Biochemist: What is the target, and where does the binder sit on it?

Structural biologist: It is bacterial RuvC, the crossover junction endodeoxyribonuclease that cuts Holliday junctions. An 86-residue minibinder is modelled against a mostly helical surface in its C-terminal portion, bordered by loops and a strand from near the N-terminus. All structures and outcomes here are computed, with nothing measured in a lab.

Biochemist: The target sequence is: MKILGIDPGLQITGFGIIEIDGKGEPKLFEYGHVRTAASEGLSKRVFKIYARINALINEAQPQVMAMESVFYATNVKTAITMGHVRGAVMVAAETSGIPVFEYAPREIKMSVVGNGAASKEQVQFMVQHLLGLKEKIEPIDASDALAAALCYWHRTNLK

The starting binder is: SLDELYREQYDKNLVKIFRGGVTAENFTDESLDMLFGGMDPEEMAERLERMAKKYKAKGETKLAAEFTLLKAKFEKWAERKEAAAQ

Predicted structure:
Amino acid sequence: MKILGIDPGLQITGFGIIEIDGKGEPKLFEYGHVRTAASEGLSKRVFKIYARINALINEAQPQVMAMESVFYATNVKTAITMGHVRGAVMVAAETSGIPVFEYAPREIKMSVVGNGAASKEQVQFMVQHLLGLKEKIEPIDASDALAAALCYWHRTNLK
Amino acid sequence: SLDELYREQYDKNLVKIFRGGVTAENFTDESLDMLFGGMDPEEMAERLERMAKKYKAKGETKLAAEFTLLKAKFEKWAERKEAAAQ
């Protein structure tokens, strides 16, 4: 079973895929990011993200997508920008018939680190060790994406 | 409750790290800050002790020793953090 995590962002969208082995252990399958330039028009940036995630879904064939939910925030511009990217990513998922699961930032942090206020560095540390990685995950957006995927697995594989 | 499930998952995550070959001996102050930063020091010390006792009772002596050492390193780390804040 492959789980695709997404950390949406207009400048940088992180992605990460974990694969659950025959023993039920999560393993790293792939991670990366999509970068867009502020000099590009909004619709071109959003399409670039959609196209890359759609291609990733077609190539890796994950069974589910997990991402951070939109949290009530004081920054309206960030929420709107996030909405553009999230919409594009959701269309890519629905085009391939894979379900999308959303988790609050606190839920992801609690699931992976055990601290709902964890820093991005704490999340990165735990993701790296949980997946047995010896190298730092770069960019950090990819570790956030993998954390969303791990959160899905931890929440749905409760015993 | 959901809080209990998250606590259990954190404990499983630590066990997975140790079973994956990471040892408490190799944890630096930075590693301890990443694992335990922002957590209640007294609660965490009690938790690590309970984990050591749990796995000792199960006969997993290597894993129990990792939690015992991690508790000792955590307590020294917490003392250093307190002294530096003064």
């Amino acid at each position: 079973m492959k789980i695709l995590g997404i950390d949406p962002g207009l400048q940088i969208t992180g992605f990460g895929i974990i694969e659950i082995d025959g023993k039920g252990e999560p393993k790293l399958f792939e991670y990366g990011h999509v970068r867009t330039a502020a000099s590009e028009g909004l619709s071109k940036r959003v399409f670039k993200i959609y196209a890359r995630i759609n291609a990733l879904i077609n190539e890796a064939q994950p069974q589910v997508m997990a991402m951070e939910s939109v949290f009530y925030a004081t920054n309206v511009k960030t929420a709107i920008t996030m909405g553009h990217v999230r919409g594009a990513v959701m269309v890519a998922a629905e085009t391939s018939g894979i379900p999308v699961f959303e988790y609050a930032p606190r839920e992801i942090k609690m699931s992976v680190v055990g601290n709902g206020a964890a820093s991005k560095e704490q999340v990165q540390f735990m993701v790296q060790h949980l997946l047995g990685l010896k190298e730092k995950i770069e960019p950090i957006d990819a570790s956030d994406a993998l954390a969303a995927a791990l959160c899905y697995w931890h929440r749905t594989n409760l015993k | 409750s959901l809080d209990e499930l998250y606590r259990e998952q954190y404990d499983k995550n630590l066990v997975k790290i140790f079973r994956g070959g990471v040892t408490a001996e190799n944890f630096t102050d930075e590693s301890l800050d990443m694992l335990f930063g922002g957590m209640d020091p007294e609660e965490m010390a009690e938790r690590l002790e309970r984990m050591a006792k749990k796995y000792k009772a199960k006969g997993e002596t290597k894993l129990a020793a990792e939690f015992t050492l991690l508790k000792a390193k955590f307590e020294k780390w917490a003392e250093r953090k307190e002294a530096a804040a003064q």

Each step mutates the best design so far, the parent, and is compared with it. Does the S31D variant gain or lose affinity for the target?

Structural biologist: It gains predicted affinity and becomes the parent. Binder position 31, in helix 2, rests against target F125 as either serine or aspartate. The contacts change in binder helix 1: L2 now meets target R155, and D3 forms a salt bridge with target R106 and touches M110, while binder N13 loses its hydrogen bond to the target S111 backbone. The benefit may therefore come indirectly, from a shift in how the binder sits.

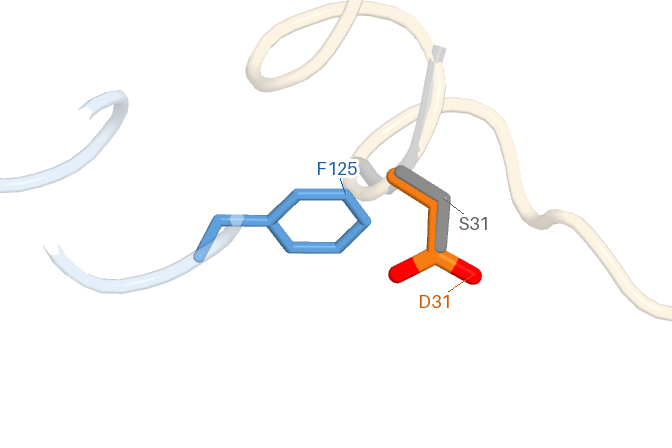
S31D beside target F125, with the old side chain in gray, the new one in orange and the target in blue. The close-ups each come from a single predicted structure, whose polar contacts are dashed; the text counts only contacts that most of the models share.

Biochemist: Does T23S/F74A tend to improve or spoil binding?

Structural biologist: It is predicted to improve it greatly, and both mutations are carried forward. Binder position 23 is in a loop and 74 is in helix 4, and neither holds a steady contact with the target before or after. Elsewhere, binder I17 gains a hydrophobic contact with target L130. Removing a bulky ring might let the helices settle differently, but the contacts hardly explain so large a gain, and neither mutation can be credited alone.

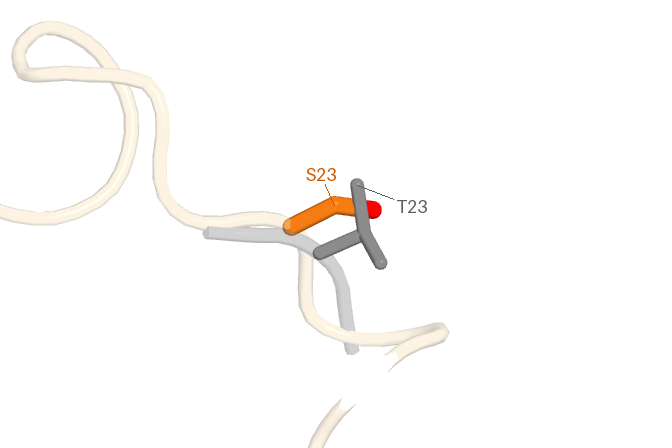
T23S, with no target residue near enough to be drawn.

Biochemist: Will the target be bound less tightly after D11E/R19K?

Structural biologist: No, more tightly according to the prediction, so this is the new parent. Both mutations are in helix 1, both preserve charge, and neither position engages the target steadily. Binder Q9 gains a hydrogen bond to target H154, while binder L2 and D3 give up their contacts with target R155, R106 and M110. Those N-terminal contacts appear dispensable, though it is unclear which mutation causes the change.

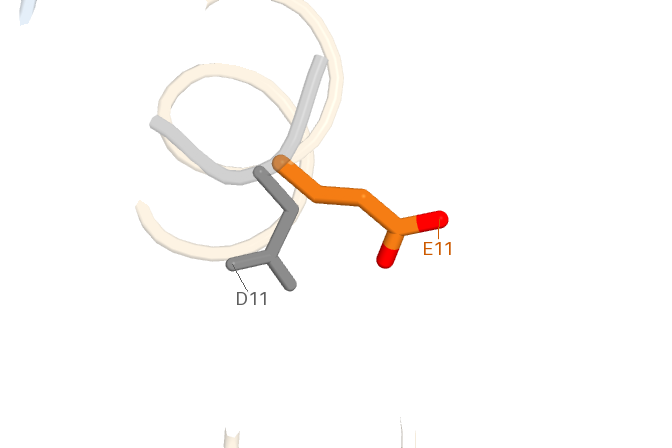
D11E, with no target residue within drawing distance.

Biochemist: Tell me whether the L5A/G37N variant gains or loses affinity.

Structural biologist: Neither; computed affinity is about the same, and the parent stays. In helix 1, binder L5 leans on target L158, a contact the shorter alanine loses. Binder loop position 37 keeps its backbone hydrogen bonds to target N115 and Q122, which makes sense because asparagine offers the same main-chain groups as glycine. Unless the mutations offset each other, neither the leucine contact nor the glycine seems essential.

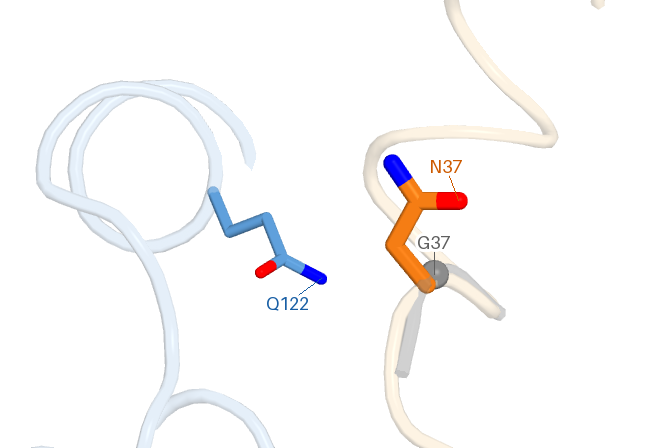
G37N next to target Q122.

Biochemist: Is K12S/M39V likely to improve binding or spoil it?

Structural biologist: It is expected to spoil it badly, and the pair is dropped. Binder position 12, in helix 1, has no lasting target contact as lysine or serine. Binder M39 lies in a loop against target G114, whereas valine only grazes N115. Binder Q9 also loses its hydrogen bond to target H154 and comes against S111. A short, branched valine may lack the reach to cover the target loop, but K12S could contribute too, since serine generally favors helices less than lysine does.

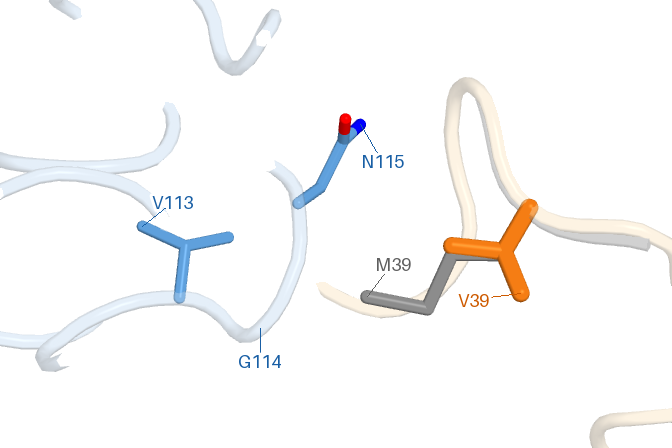
M39V with target V113, G114 and N115.

Biochemist: Is the target held less tightly after Y6F/L35R?

Structural biologist: Yes, far less tightly in the prediction, so the parent is kept. In the parent, Y6 in helix 1 sits against target M110 and S111, and L35 in helix 2 against target F125. The variant cannot be placed reliably on the target, so its contacts are unknown. Arginine puts a charge where leucine meets an aromatic ring, a plausible cause, but the loss of the tyrosine hydroxyl cannot be ruled out.

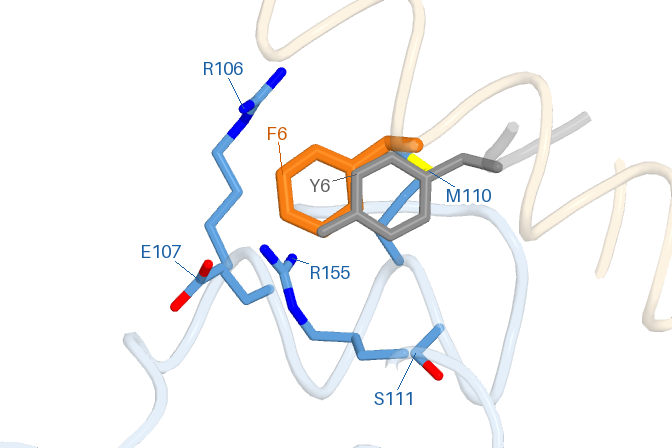
Y6F among target R106, E107, M110, S111 and R155.

Biochemist: Does M34F bring a gain or a loss of affinity?

Structural biologist: A large predicted loss, and it is not adopted. Binder M34, in helix 2, nestles against target E121, Q122 and F125, with a backbone hydrogen bond to Q122. Phenylalanine keeps all of these, so the contacts alone do not explain the result. My inference is that flexible methionine follows this surface in a way that a rigid, wider ring cannot.

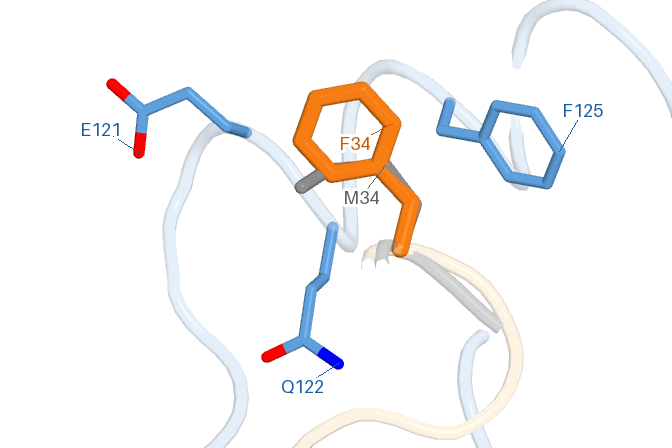
M34F beside target E121, Q122 and F125.

Biochemist: Does Q9L/K16R help binding or harm it?

Structural biologist: It harms predicted binding severely, so the parent stands. Both positions are in helix 1. Leucine at binder position 9 touches target S111, H154 and L158 but cannot make glutamine's hydrogen bond to H154, which now bonds to binder N13. Arginine at binder position 16 keeps the salt bridge with target E25 and the contact with P26, but trades L130 for W153. Either the lost polar group or the altered packing could be responsible, and the new contacts evidently do not compensate.

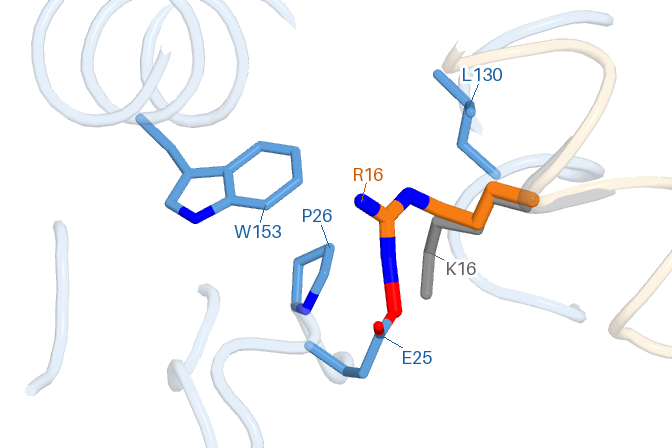
K16R with target E25, P26, L130 and W153.

Biochemist: Will M51Y loosen the hold on the target?

Structural biologist: No, the modelled hold is about equally tight, and the parent is unchanged. Binder position 51 is in helix 3, with no consistent target contact as methionine or tyrosine. It seems to accept an aromatic side chain without consequence for the interface.

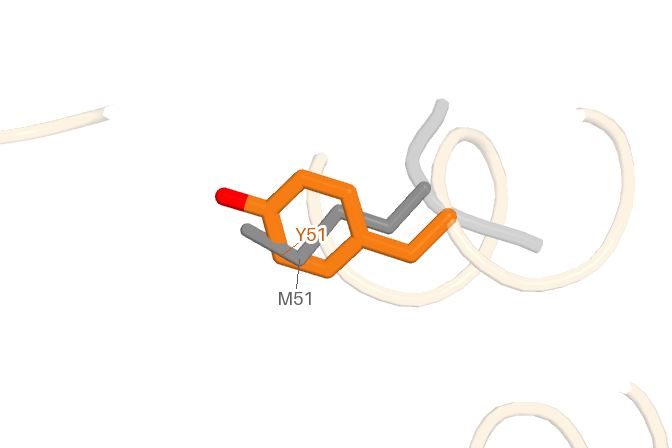
M51Y, with no target residue close enough to show.

Biochemist: Tell me whether affinity rises or falls with I17L.

Structural biologist: Predicted affinity falls, so isoleucine stays. Binder I17, in helix 1, fits against target M126, H129 and L130, and leucine reaches the same residues. The two side chains are alike in size and hydrophobicity but branch at different carbons. With no contact lost, I can only infer that this largely hydrophobic patch suits the shape of isoleucine better.

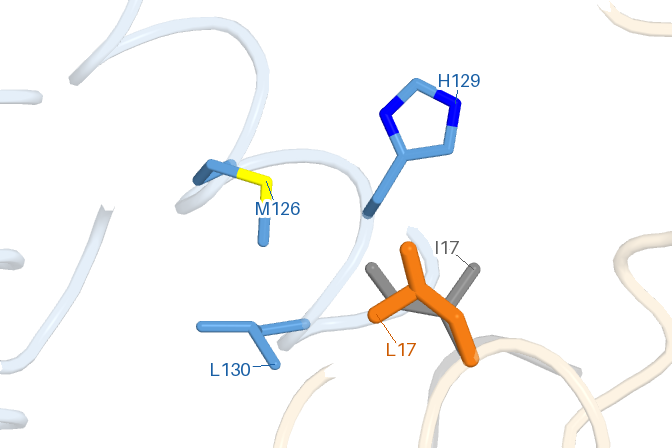
I17L against target M126, H129 and L130.

Biochemist: Does Q9L/M34N tend to improve or spoil binding?

Structural biologist: It spoils computed binding by a wide margin and is set aside. Binder L9 again touches target S111, H154 and L158 without the hydrogen bond to H154. Binder N34 keeps the backbone hydrogen bond to target Q122 and still meets Q122 and F125, but no longer reaches E121. A short, polar side chain probably covers that surface poorly. However, Q9L also appears in another heavy predicted loss, so the blame cannot be divided.

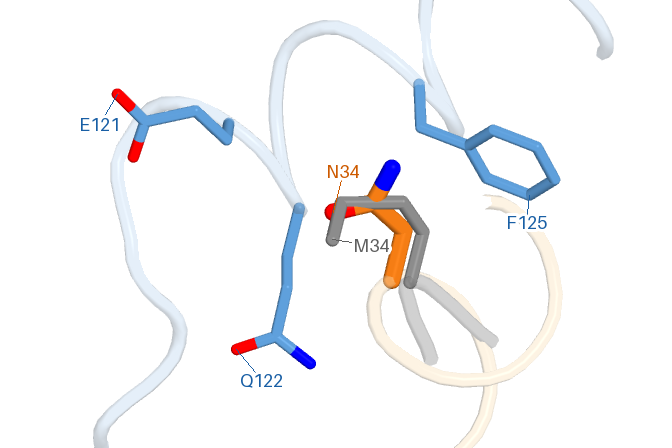
M34N near target E121, Q122 and F125.

Biochemist: Will the target be bound less tightly after M39F?

Structural biologist: No, about as tightly by prediction, and the parent remains. Phenylalanine in this binder loop preserves methionine's contact with target G114 and adds N115, with no evident benefit. That fits the idea that a large side chain is enough to reach G114 where valine falls short, although valine appears only alongside K12S.

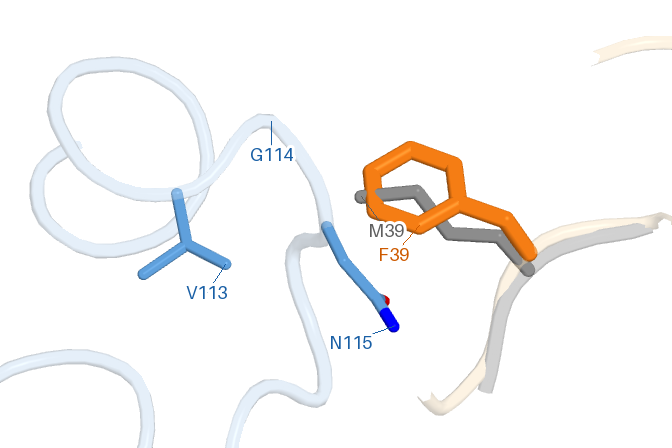
M39F alongside target V113, G114 and N115.

Biochemist: Does the L5Y variant gain or lose affinity?

Structural biologist: Neither; expected affinity is essentially level, so the mutation is not kept. Binder position 5 leaves target L158, and the tyrosine lies against R155 and hydrogen bonds to it. Binder Q9 switches its hydrogen bond from target H154 to S111, binder K12 meets target W153, and binder K16 loses its salt bridge with target E25. Gains and losses may balance, which suggests that neither the H154 bond nor the salt bridge is indispensable.

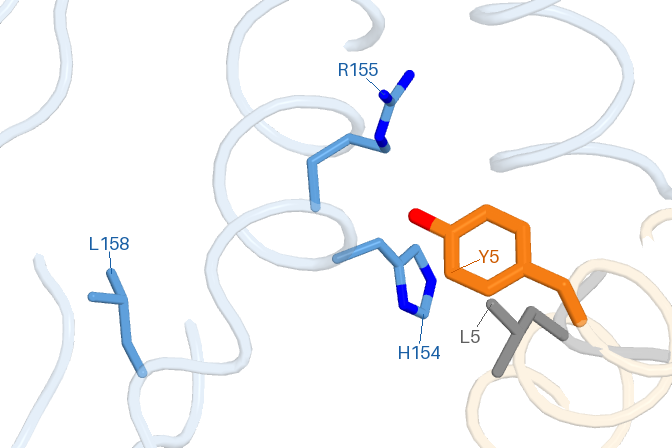
L5Y with target H154, R155 and L158.

Biochemist: Would Y10L/M34F improve binding or spoil it?

Structural biologist: It is predicted to spoil it greatly, and the parent is retained. In the parent, Y10 in helix 1 covers target V113, while M34 meets target E121, Q122 and F125. The variant has no trustworthy placement from which to read new contacts. M34F alone is already very costly but still gives a defined interface, so the added uncertainty hints that Y10 helps seat the binder.

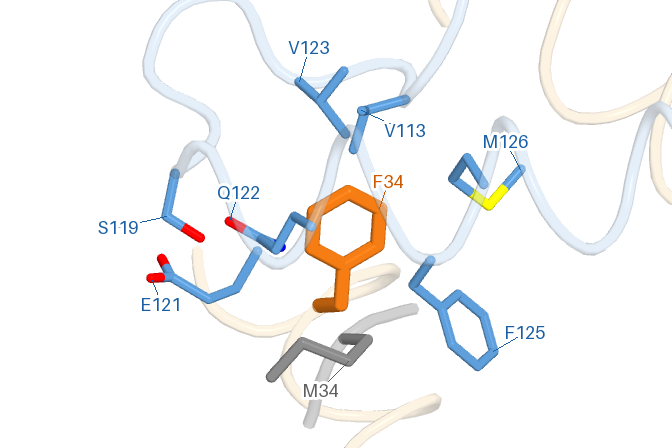
M34F in the Y10L/M34F variant, overlaid on the parent's pose, with target residues including E121, Q122, F125 and M126.

Biochemist: Is the target bound less tightly after K16Y/F27L?

Structural biologist: Yes, much less tightly as modelled, and neither mutation is carried forward. Tyrosine at binder position 16 touches target E25, P26 and L130 and hydrogen bonds to the P26 backbone. It removes lysine's positive charge from near target K27, but also the salt bridge with E25. In a binder loop, F27 only brushes target F125, and leucine makes no steady contact. Binder Q9 gains a contact with target S111, and binder N13 a hydrogen bond to target H154. Since L5Y loses the same salt bridge at no net cost, tyrosine's bulk or a structural role for F27 may also matter.

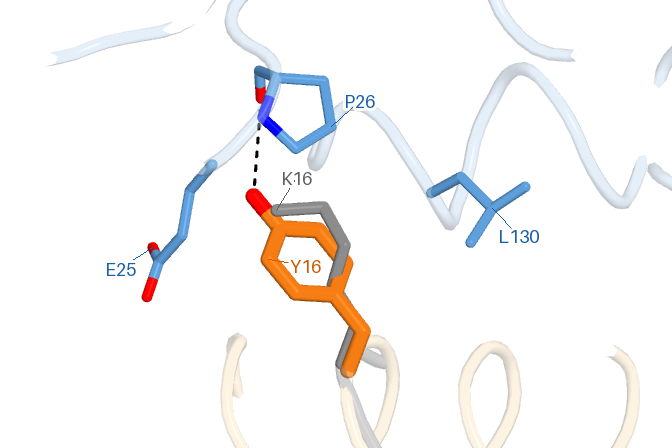
K16Y beside target E25, P26 and L130.

Biochemist: Which design is best overall?

Structural biologist: The one carrying D11E/R19K/T23S/S31D/F74A. Its predicted binding is far better than the starting binder's, and its interface is modelled with confidence. Its sequence is: SLDELYREQYEKNLVKIFKGGVSAENFTDEDLDMLFGGMDPEEMAERLERMAKKYKAKGETKLAAEFTLLKAKAEKWAERKEAAAQ

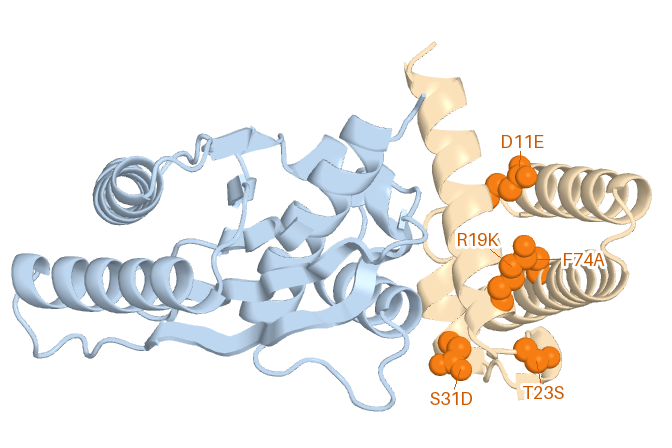
The whole final complex, with the target in pale blue, the binder in pale orange and the side chains that differ from the start as orange spheres.

Biochemist: So what does this target want from a binder?

Structural biologist: The predictions favor well-fitted hydrophobic side chains from helices 1 and 2 along the target surface from E121 to L130. The clearest evidence is for isoleucine over leucine at binder position 17 and methionine over phenylalanine at 34. Binder L35 on target F125, Y6 on target M110 and S111, and Y10 on target V113 also look worth keeping, though that rests on paired mutations.

Around this core, they favor polar residues: binder Q9 by target H154, N13 bonding to the target backbone at S111 and V112, and K16 by target E25. The binder loop supplies backbone hydrogen bonds from position 37 and accepts methionine or phenylalanine at 39, while positions 5 and 51 appear tolerant.

The predictions argue against I17L and M34F and, less certainly, against a charge at binder position 35, short side chains at 34 or 39, leucine at 9 and bulkier residues at 16. The predicted gains come from aspartate at 31 and from mutations outside the contact surface, so they favor preserving the core while varying the residues that may influence how it sits.